# Designing a nanobody against the toxin RelE

A tyrosine sits on a helix of the addiction module toxin RelE, and two aromatic side chains of the starting nanobody rest against it. Nearby, the target offers a glutamate and a strand with backbone available for hydrogen bonding. The binder's CDR2 loop meets the helix, while CDR3 meets the strand and the target's tail.

All structures and outcomes here are computer predictions, unconfirmed by experiment.

Target sequence: MYKVIFYKTSRGEEPTVRYLKTLDVKVRTKFYKLLTLLENLGPNLRRPYADLLKNKIYELRIKFGSNQYRTLYFFFGREYIVITHGFTKKTDQVPEIEIKRTETYRKDFEKQISSGEKHEPKKI

Starting nanobody: QLQLVESGGGLVQAGGSMRLSCAASRNIDDYIVGWHRQAPGKQRELVAKIYQDFANYADSVKGRFTISRDNTKNTVYLQMNSLKVEDTAVYYCAASTFSSLRPYWGQGTQVTVSS

Modelled complex:
């Protein structure tokens, strides 16, 4: 079983949270239901819910109405699924720029952890 | 820091009901709050969790247990119905966010179901 983490930049920005706030509440509800499935299945979650894109970057897939929503994620160790950001798909293909953005976010996340940037529970 | 205090445990006969409470020391609107249990000699297991209005349950308790929250009291509840002897355990409340690697834990409350 995995734990889902929403990536946070070193400045404290939360791209996934920002994206989710732009969505209809029904889409957000589907997203949270899908997160539970993702946590239980991990790398075994497959189409139509998830798929591998490239470079060990995965997409989580939501269809609602005429729109297709995506969040991109990667695995960290054997315990964590890190969701970096989301977007609403305009074409059948995930744009290369979104994959590159995930790669950039992954590098930053890994740097934060290796540098001893406290990976402790969020302080309120 | 976030503090969690469980209450409501005790002794109950099989088939009975009990409600556990998890009171938080501050607002928990953005937290994933879960109930876990640990029976003697067993590993701790997730029983139910709630994030906002979305709840999820272990298969062993589906249809018998209900998790809910009262944001005005910063409290999460576990209503346990149709209790079985195998539900006997220490029940722990845990809270985390999607940005945290580790949860906060309560001290636990004993639930004992007798036949």
């Amino acid at each position: 079983m995995y734990k889902v983490i929403f990536y946070k930049t070193s400045r404290g920005e939360e791209p996934t949270v920002r994206y989710l706030k732009t969505l209809d509440v029904k889409v957000r509800t589907k997203f949270y239901k899908l997160l539970t499935l993702l946590e239980n299945l991990g790398p075994n979650l497959r189409r139509p819910y998830a798929d591998l894109l490239k470079n060990k970057i995965y997409e989580l897939r939501i269809k609602f109405g005429s729109n297709q929503y995506r969040t991109l994620y990667f695995f960290f160790g054997r315990e964590y699924i890190v969701i970096t950001h989301g977007f609403t798909k305009k074409t059948d293909q995930v744009p290369e720029i979104e994959i590159k953005r995930t790669e950039t976010y992954r590098k930053d996340f890994e740097k934060q952890i290796s540098s001893g940037e406290k990976h402790e529970p969020k302080k309120i | 820091q976030l503090q969690l205090v469980e209450s409501g445990g005790g002794l109950v006969q099989a088939g009975g009901s009990m409600r556990l409470s998890c009171a938080a020391s501050r607002n928990i609107d953005d937290y994933i709050v879960g109930w876990h249990r640990q029976a003697p000699g067993k590993q701790r297991e997730l029983v139910a969790k709630i994030y906002q209005d979305f709840a999820n349950y272990a298969d062993s308790v589906k249809g018998r247990f209900t998790i809910s929250r009262d944001n005005t009291k910063n409290t999460v509840y576990l209503q346990m119905n149709s209790l079985k002897v195998e539900d006997t355990a220490v029940y722990y409340c845990a809270a985390s966010t999607f940005s945290s690697l580790r949860p906060y834990w309560g001290q636990g409350t004993q639930v004992t179901v007798s036949s």

Numbering runs sequentially along each chain, with no antibody scheme. Every change is made in the binder and judged against the working design, meaning the best so far.

## Design 1: K49H and S100E

What do histidine at 49 in CDR2 and glutamate at 100 in CDR3 do?

Result: Predicted binding is much weaker. K49 forms a salt bridge with target E39, while S100 touches target K3 and P121. The variant cannot be placed reliably. Histidine, shorter and mostly neutral, probably cannot keep the bridge, though either change could be responsible.

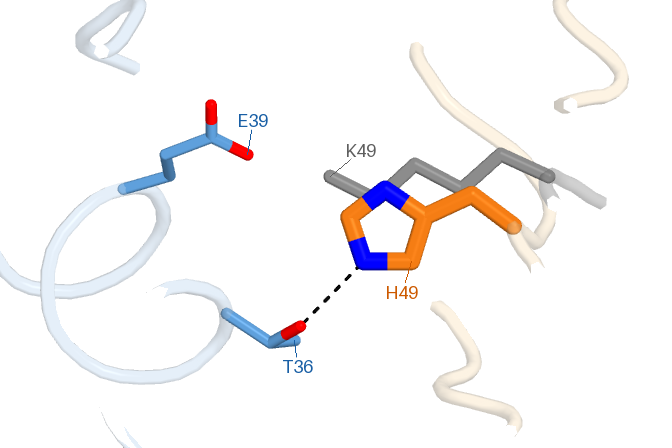
K49H beside target T36 and E39, with the old side chain gray, the new one orange and target residues blue. In every panel, a dashed line is a polar contact in that particular model; the text follows the consensus of the predictions, so the two can differ.

## Design 2: Y51A

What happens when this CDR2 tyrosine becomes alanine?

Result: Predicted binding is greatly reduced. Y51 lies against target Y32, and with alanine no dependable complex emerges. A methyl group likely covers too little of the target's ring.

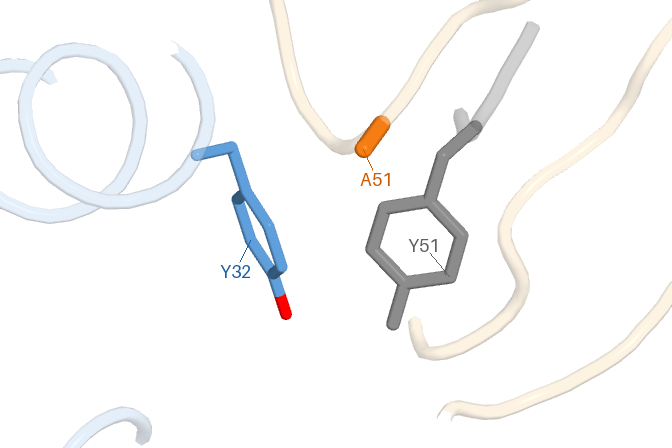
Y51A next to target Y32.

## Design 3: R26K and N56R

How does lysine at 26 in CDR1 fare alongside arginine at 56 in CDR2?

Result: The pair gives far weaker predicted binding. R26 has no consistent partner, whereas N56 rests on target T36. The variant's placement is uncertain. A long cation near target K33 is a plausible problem, but N56R is not tested alone.

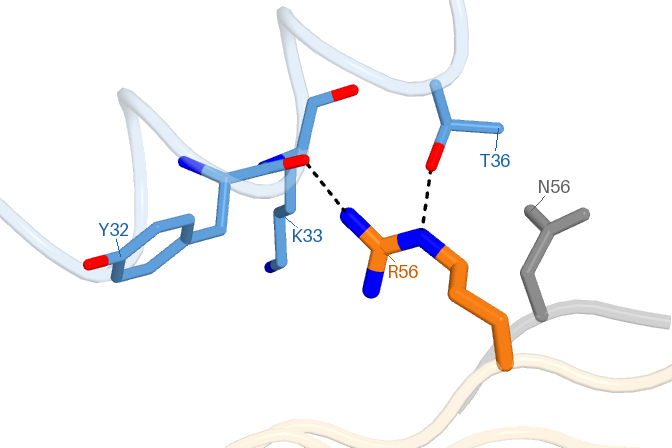
N56R with target Y32, K33 and T36.

## Design 4: F98G and R102S

What follows from glycine at 98 and serine at 102 in CDR3?

Result: Predicted binding is sharply reduced. F98 nestles among target V4, F6, Y32 and L35 and pairs backbones with F6. R102 forms a salt bridge with target E120. The changes remove both ring and charge, which may explain why no convincing arrangement is found.

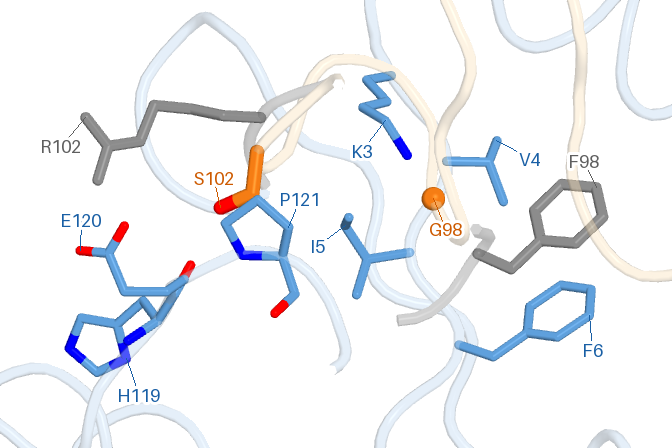
F98G and R102S in an overlay with target residues including V4, F6 and E120.

## Design 5: D53E and R102Y

What comes of a longer acid at 53 in CDR2 and tyrosine at 102?

Result: Predicted binding is stronger, and both changes enter the working design. Neither acid at 53 makes a lasting contact. Y102 lies against target E120, replacing the arginine's salt bridge. That bridge is evidently dispensable, and a broad ring may suit this spot, but the gain belongs to the pair.

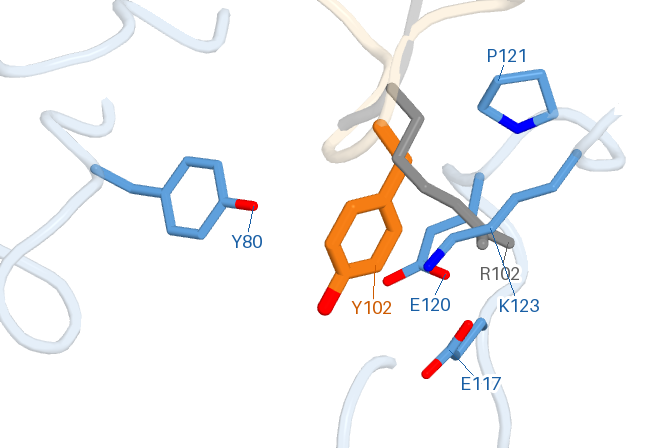
R102Y near target Y80, E120 and P121.

## Design 6: S100L and L101K

How does CDR3 respond to leucine at 100 and lysine at 101?

Result: Predicted binding is far weaker. The S100 backbone hydrogen-bonds to target K3, and L101 sits among target I5, Y80 and I113. The variant has no trustworthy placement. Putting a charge into that hydrophobic patch is a likely cost, although S100L may contribute.

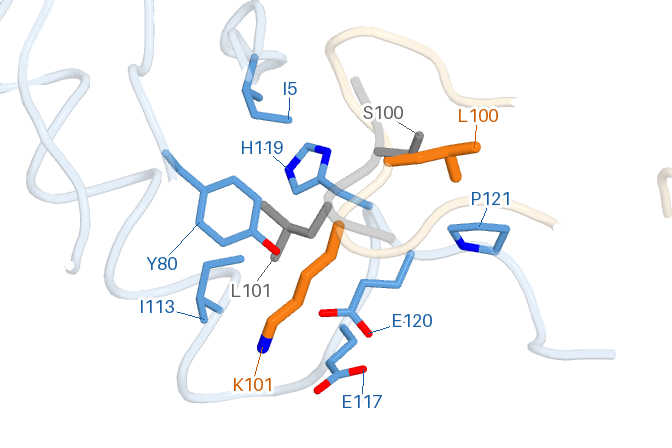
S100L and L101K in an overlay with target I5, Y80 and I113.

## Design 7: K49D and S100R

What if position 49 turns negative and position 100 positive?

Result: There is a large reduction in predicted binding. K49 pairs with target E39 and the S100 backbone with target K3, but the variant's contacts cannot be read with confidence. Aspartate might repel E39, and arginine might repel K3.

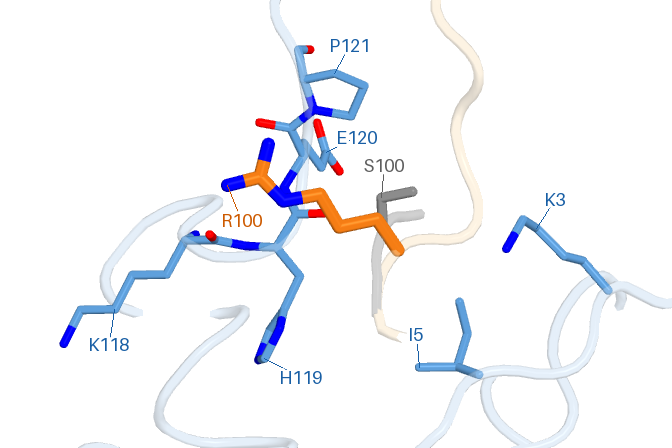
S100R in an overlay with target K3, I5 and E120.

## Design 8: Q52V

What does valine do in place of this CDR2 glutamine?

Result: Predicted binding is much weaker. Q52 has no regular contact with the target, yet the variant lacks a reliable docking position. The contacts do not explain this loss.

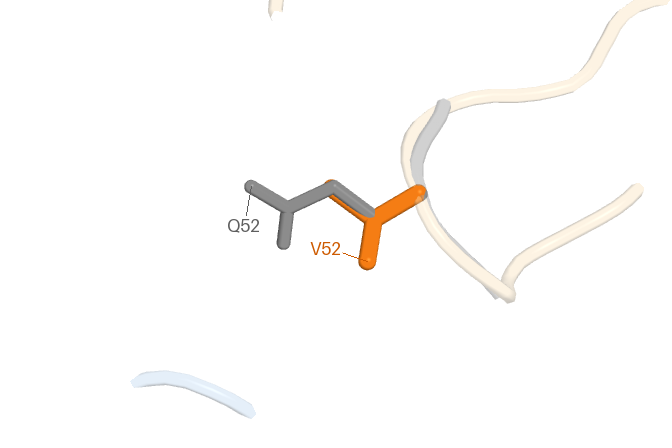
Q52V in an overlay, with no target residue near enough to draw.

## Design 9: Y51Q

How does glutamine compare with tyrosine at 51?

Result: Glutamine greatly reduces predicted binding. Y51 leans on target Y32, and without it the complex is again uncertain. Since neither alanine nor a larger polar side chain substitutes, the aromatic ring probably matters.

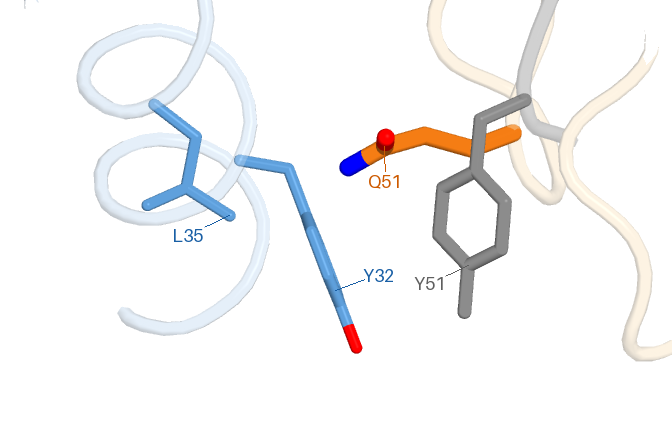
Y51Q beside target Y32 and L35.

## Design 10: F98R and Y104Q

What do arginine at 98 and glutamine at 104 do in CDR3?

Result: Predicted binding is improved, and the working design takes both changes. Like F98, R98 lies against target V4 and F6 and pairs backbones with F6. It gives up target Y32 and L35, but adds a hydrogen bond to the V4 backbone and a salt bridge with target E39. Q104 loses the tyrosine's contact with target P121.

Elsewhere, K49 gains contacts with target M1 and Y2, Q52 reaches target Y32, and the T97 backbone lets go of target K3. Arginine's nonpolar stem and charged tip seem suited to a hydrophobic spot bordered by an acid, though its effect is not isolated.

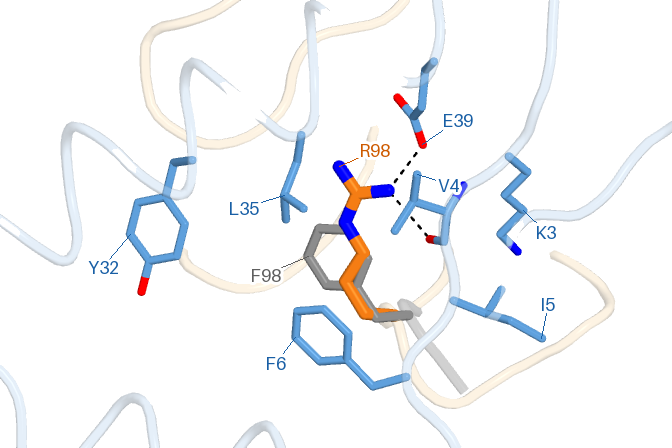
F98R among target V4, F6, Y32, L35 and E39.

## Design 11: N56L and L101I

What happens with leucine at 56 and isoleucine at 101?

Result: Predicted binding is far weaker. In the working design, N56 touches target M1 and hydrogen-bonds to the backbone of target T36, while L101 meets target I5 and Y80. The variant docks differently, with L56 against target L37, L41, L45 and Y49, and I101 lacking a steady partner. Losing the amide or altering the branching may undermine the original fit.

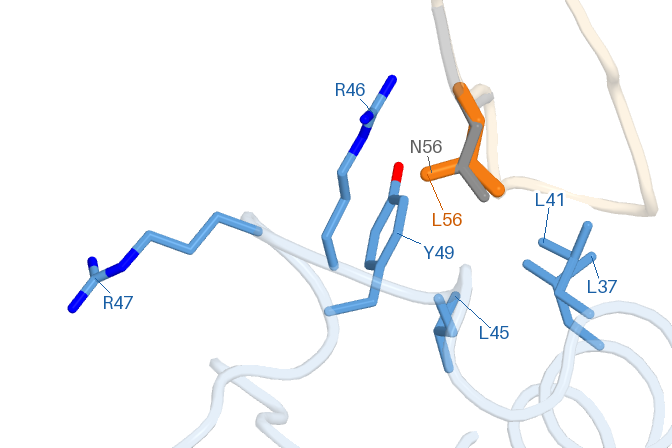
N56L in an overlay with target L37, L41, L45 and Y49.

## Design 12: Q52E and L101W

How do glutamate at 52 and tryptophan at 101 fare?

Result: Together they sharply reduce predicted binding. Q52 rests on target Y32 and L101 on target I5 and Y80, but no clear arrangement emerges for their replacements. Tryptophan may be too bulky, or the acid poorly suited to an aromatic neighbour.

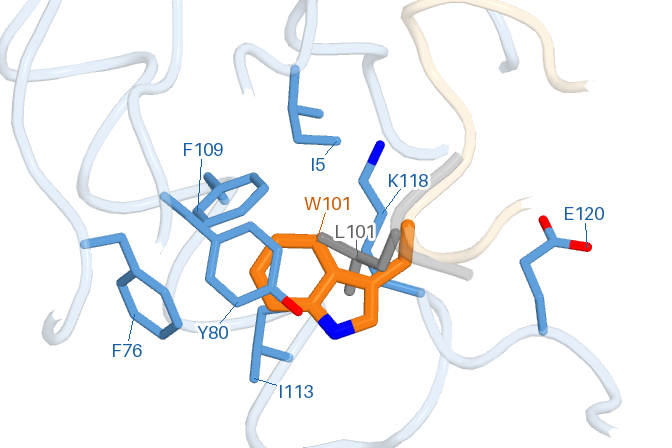
L101W with target I5, Y80, F109 and I113.

## Design 13: Q52V

What does valine at 52 do in the present working design?

Result: Predicted binding is stronger, so V52 is carried forward. It touches target Y32 as the glutamine does, and the T97 backbone regains its hydrogen bond to target K3. The same change is very costly in design 8, before F98R and Y104Q, when position 52 has no steady partner. A compact hydrophobic group may help only once it lies against the ring.

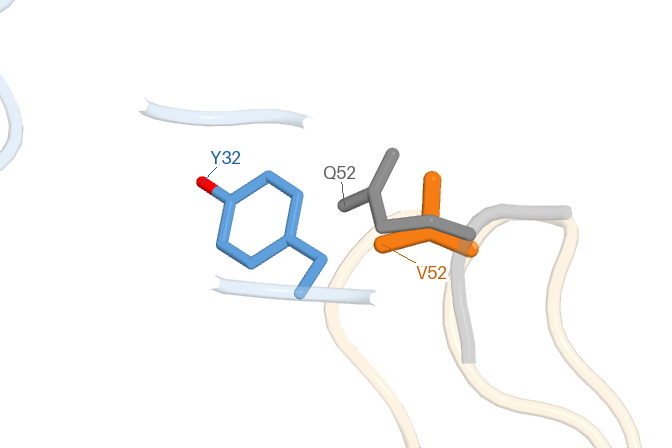
Q52V next to target Y32.

## Design 14: Y102S

What follows when tyrosine at 102 becomes serine?

Result: Predicted binding is greatly reduced. Y102 only grazes target K3, Y80 and K122. S102 has no persistent contact, and the bond from the T97 backbone to target K3 disappears. Such light contacts hardly explain the loss, so the ring may help hold CDR3 in shape.

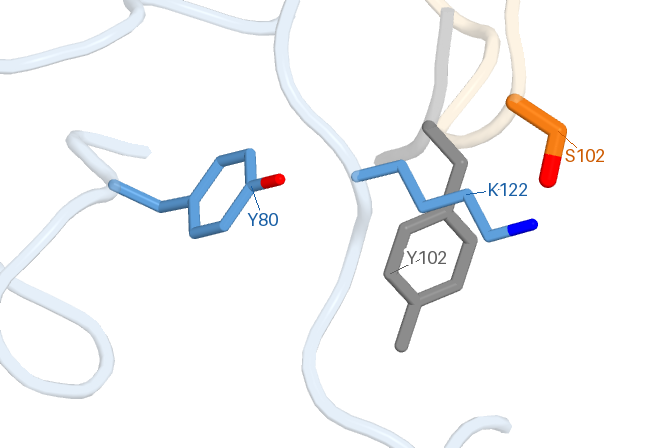
Y102S near target Y80 and K122.

## Design 15: S96T and T97L

How does CDR3 respond to threonine at 96 and leucine at 97?

Result: The variant shows much weaker predicted binding. S96 and the T97 backbone both hydrogen-bond to target K3, whereas T96 merely brushes it and L97 has no regular partner. Binder I32 also loses K3, and the L101 backbone loses its bond to target Y80. The added bulk probably displaces the loop.

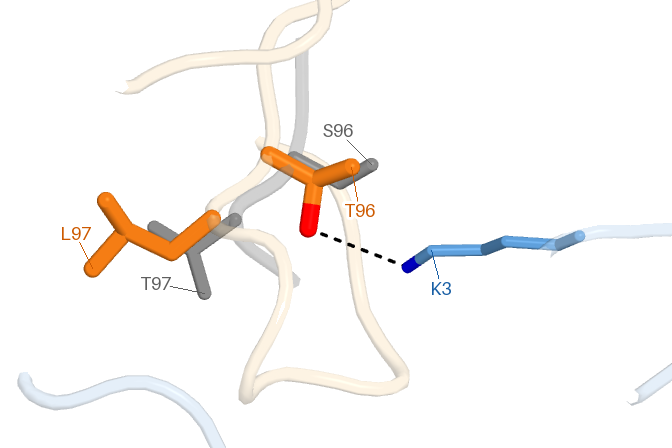
S96T and T97L beside target K3.

## Design 16: E53L and R98Y

What do leucine at 53 and tyrosine at 98 bring?

Result: Predicted binding is far weaker. L53 settles against target T29, which E53 only skims. Y98 makes the contacts seen earlier for phenylalanine, but lacks arginine's bonds to target E39 and the V4 backbone. The binder shifts, gaining links to target K21 and E14 while losing packing against target M1 and K3. The missing arginine tip is a plausible cause, though E53L may share responsibility.

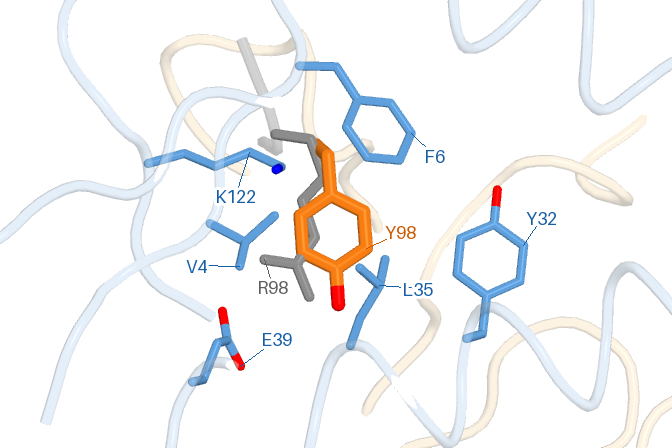
R98Y among target V4, F6, Y32, L35 and E39.

## Design 17: Y51M and F54T

What if CDR2 carries methionine at 51 and threonine at 54?

Result: Predicted binding is heavily reduced. Y51 meets target Y32, and F54 spreads across target T29, Y32, K33 and T36. The variant cannot be positioned with confidence. Flexible methionine and small threonine probably cover this helix less well than two rings.

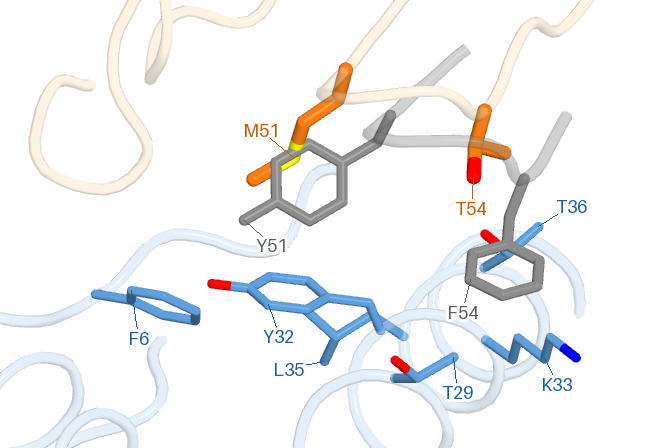
Y51M and F54T with target T29, Y32, K33 and T36.

## Design 18: L101Q and Y102D

How do glutamine at 101 and aspartate at 102 fare?

Result: Much weaker predicted binding follows. L101 occupies the patch of target I5, Y80 and I113, with Y102 at its edge. The variant yields no dependable complex. Polar replacements likely sacrifice hydrophobic contact, support for the loop, or both.

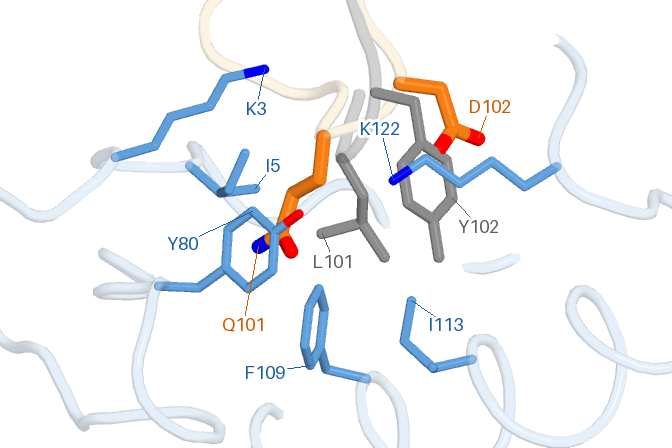
L101Q and Y102D in an overlay with target I5, Y80, I113 and K122.

## Design 19: R98K and L101P

What comes of lysine at 98 and proline at 101?

Result: Predicted binding is greatly reduced. The binder docks in another way. Position 98 leaves target V4, F6 and E39 for T36 and I124, and position 101 leaves its hydrophobic patch for a faint touch on target M1. Lysine offers fewer hydrogen-bonding options than arginine, and proline restricts the backbone and removes its NH, so either could disrupt the fit.

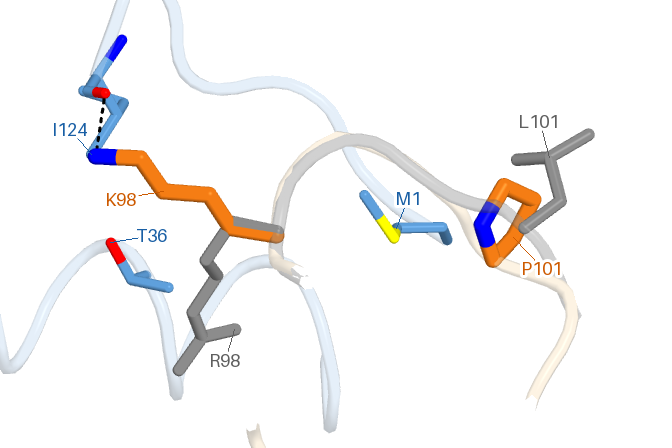
R98K and L101P in an overlay with target M1, T36 and I124.

## The final design

Design 13 is the best overall, carrying Q52V, D53E, F98R, R102Y and Y104Q. Its predicted binding is far stronger than that of the starting nanobody, and its interface is modelled with moderate confidence.

Final sequence: QLQLVESGGGLVQAGGSMRLSCAASRNIDDYIVGWHRQAPGKQRELVAKIYVEFANYADSVKGRFTISRDNTKNTVYLQMNSLKVEDTAVYYCAASTRSSLYPQWGQGTQVTVSS

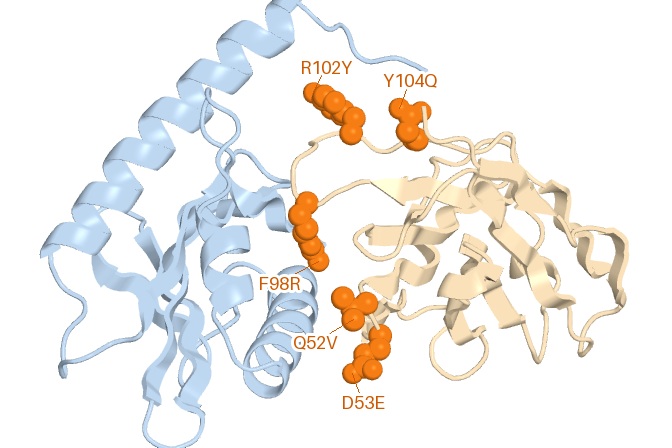
The final complex, with the target pale blue, the binder pale orange and side chains that differ from the start as orange spheres.

## What this target wants from a binder

In CDR2, the predictions favor aromatic rings at 51 and 54 around target Y32, lysine at 49 facing target E39, and asparagine at 56 by target T36. Valine at 52 is favored only in the setting where that position already touches Y32.

In CDR3, they favor arginine at 98, which joins the target's strand to its E39, and small polar residues at 96, 97 and 100 around target K3. Leucine at 101 suits the patch of target I5, Y80 and I113, and tyrosine at 102 is preferred to serine despite its light contact.

The predictions argue against removing the CDR2 rings, losing the positive charge at 49, enlarging the residues around target K3, or replacing L101. Much of this advice rests on paired changes, and only positions 51, 52 and 102 are tested alone.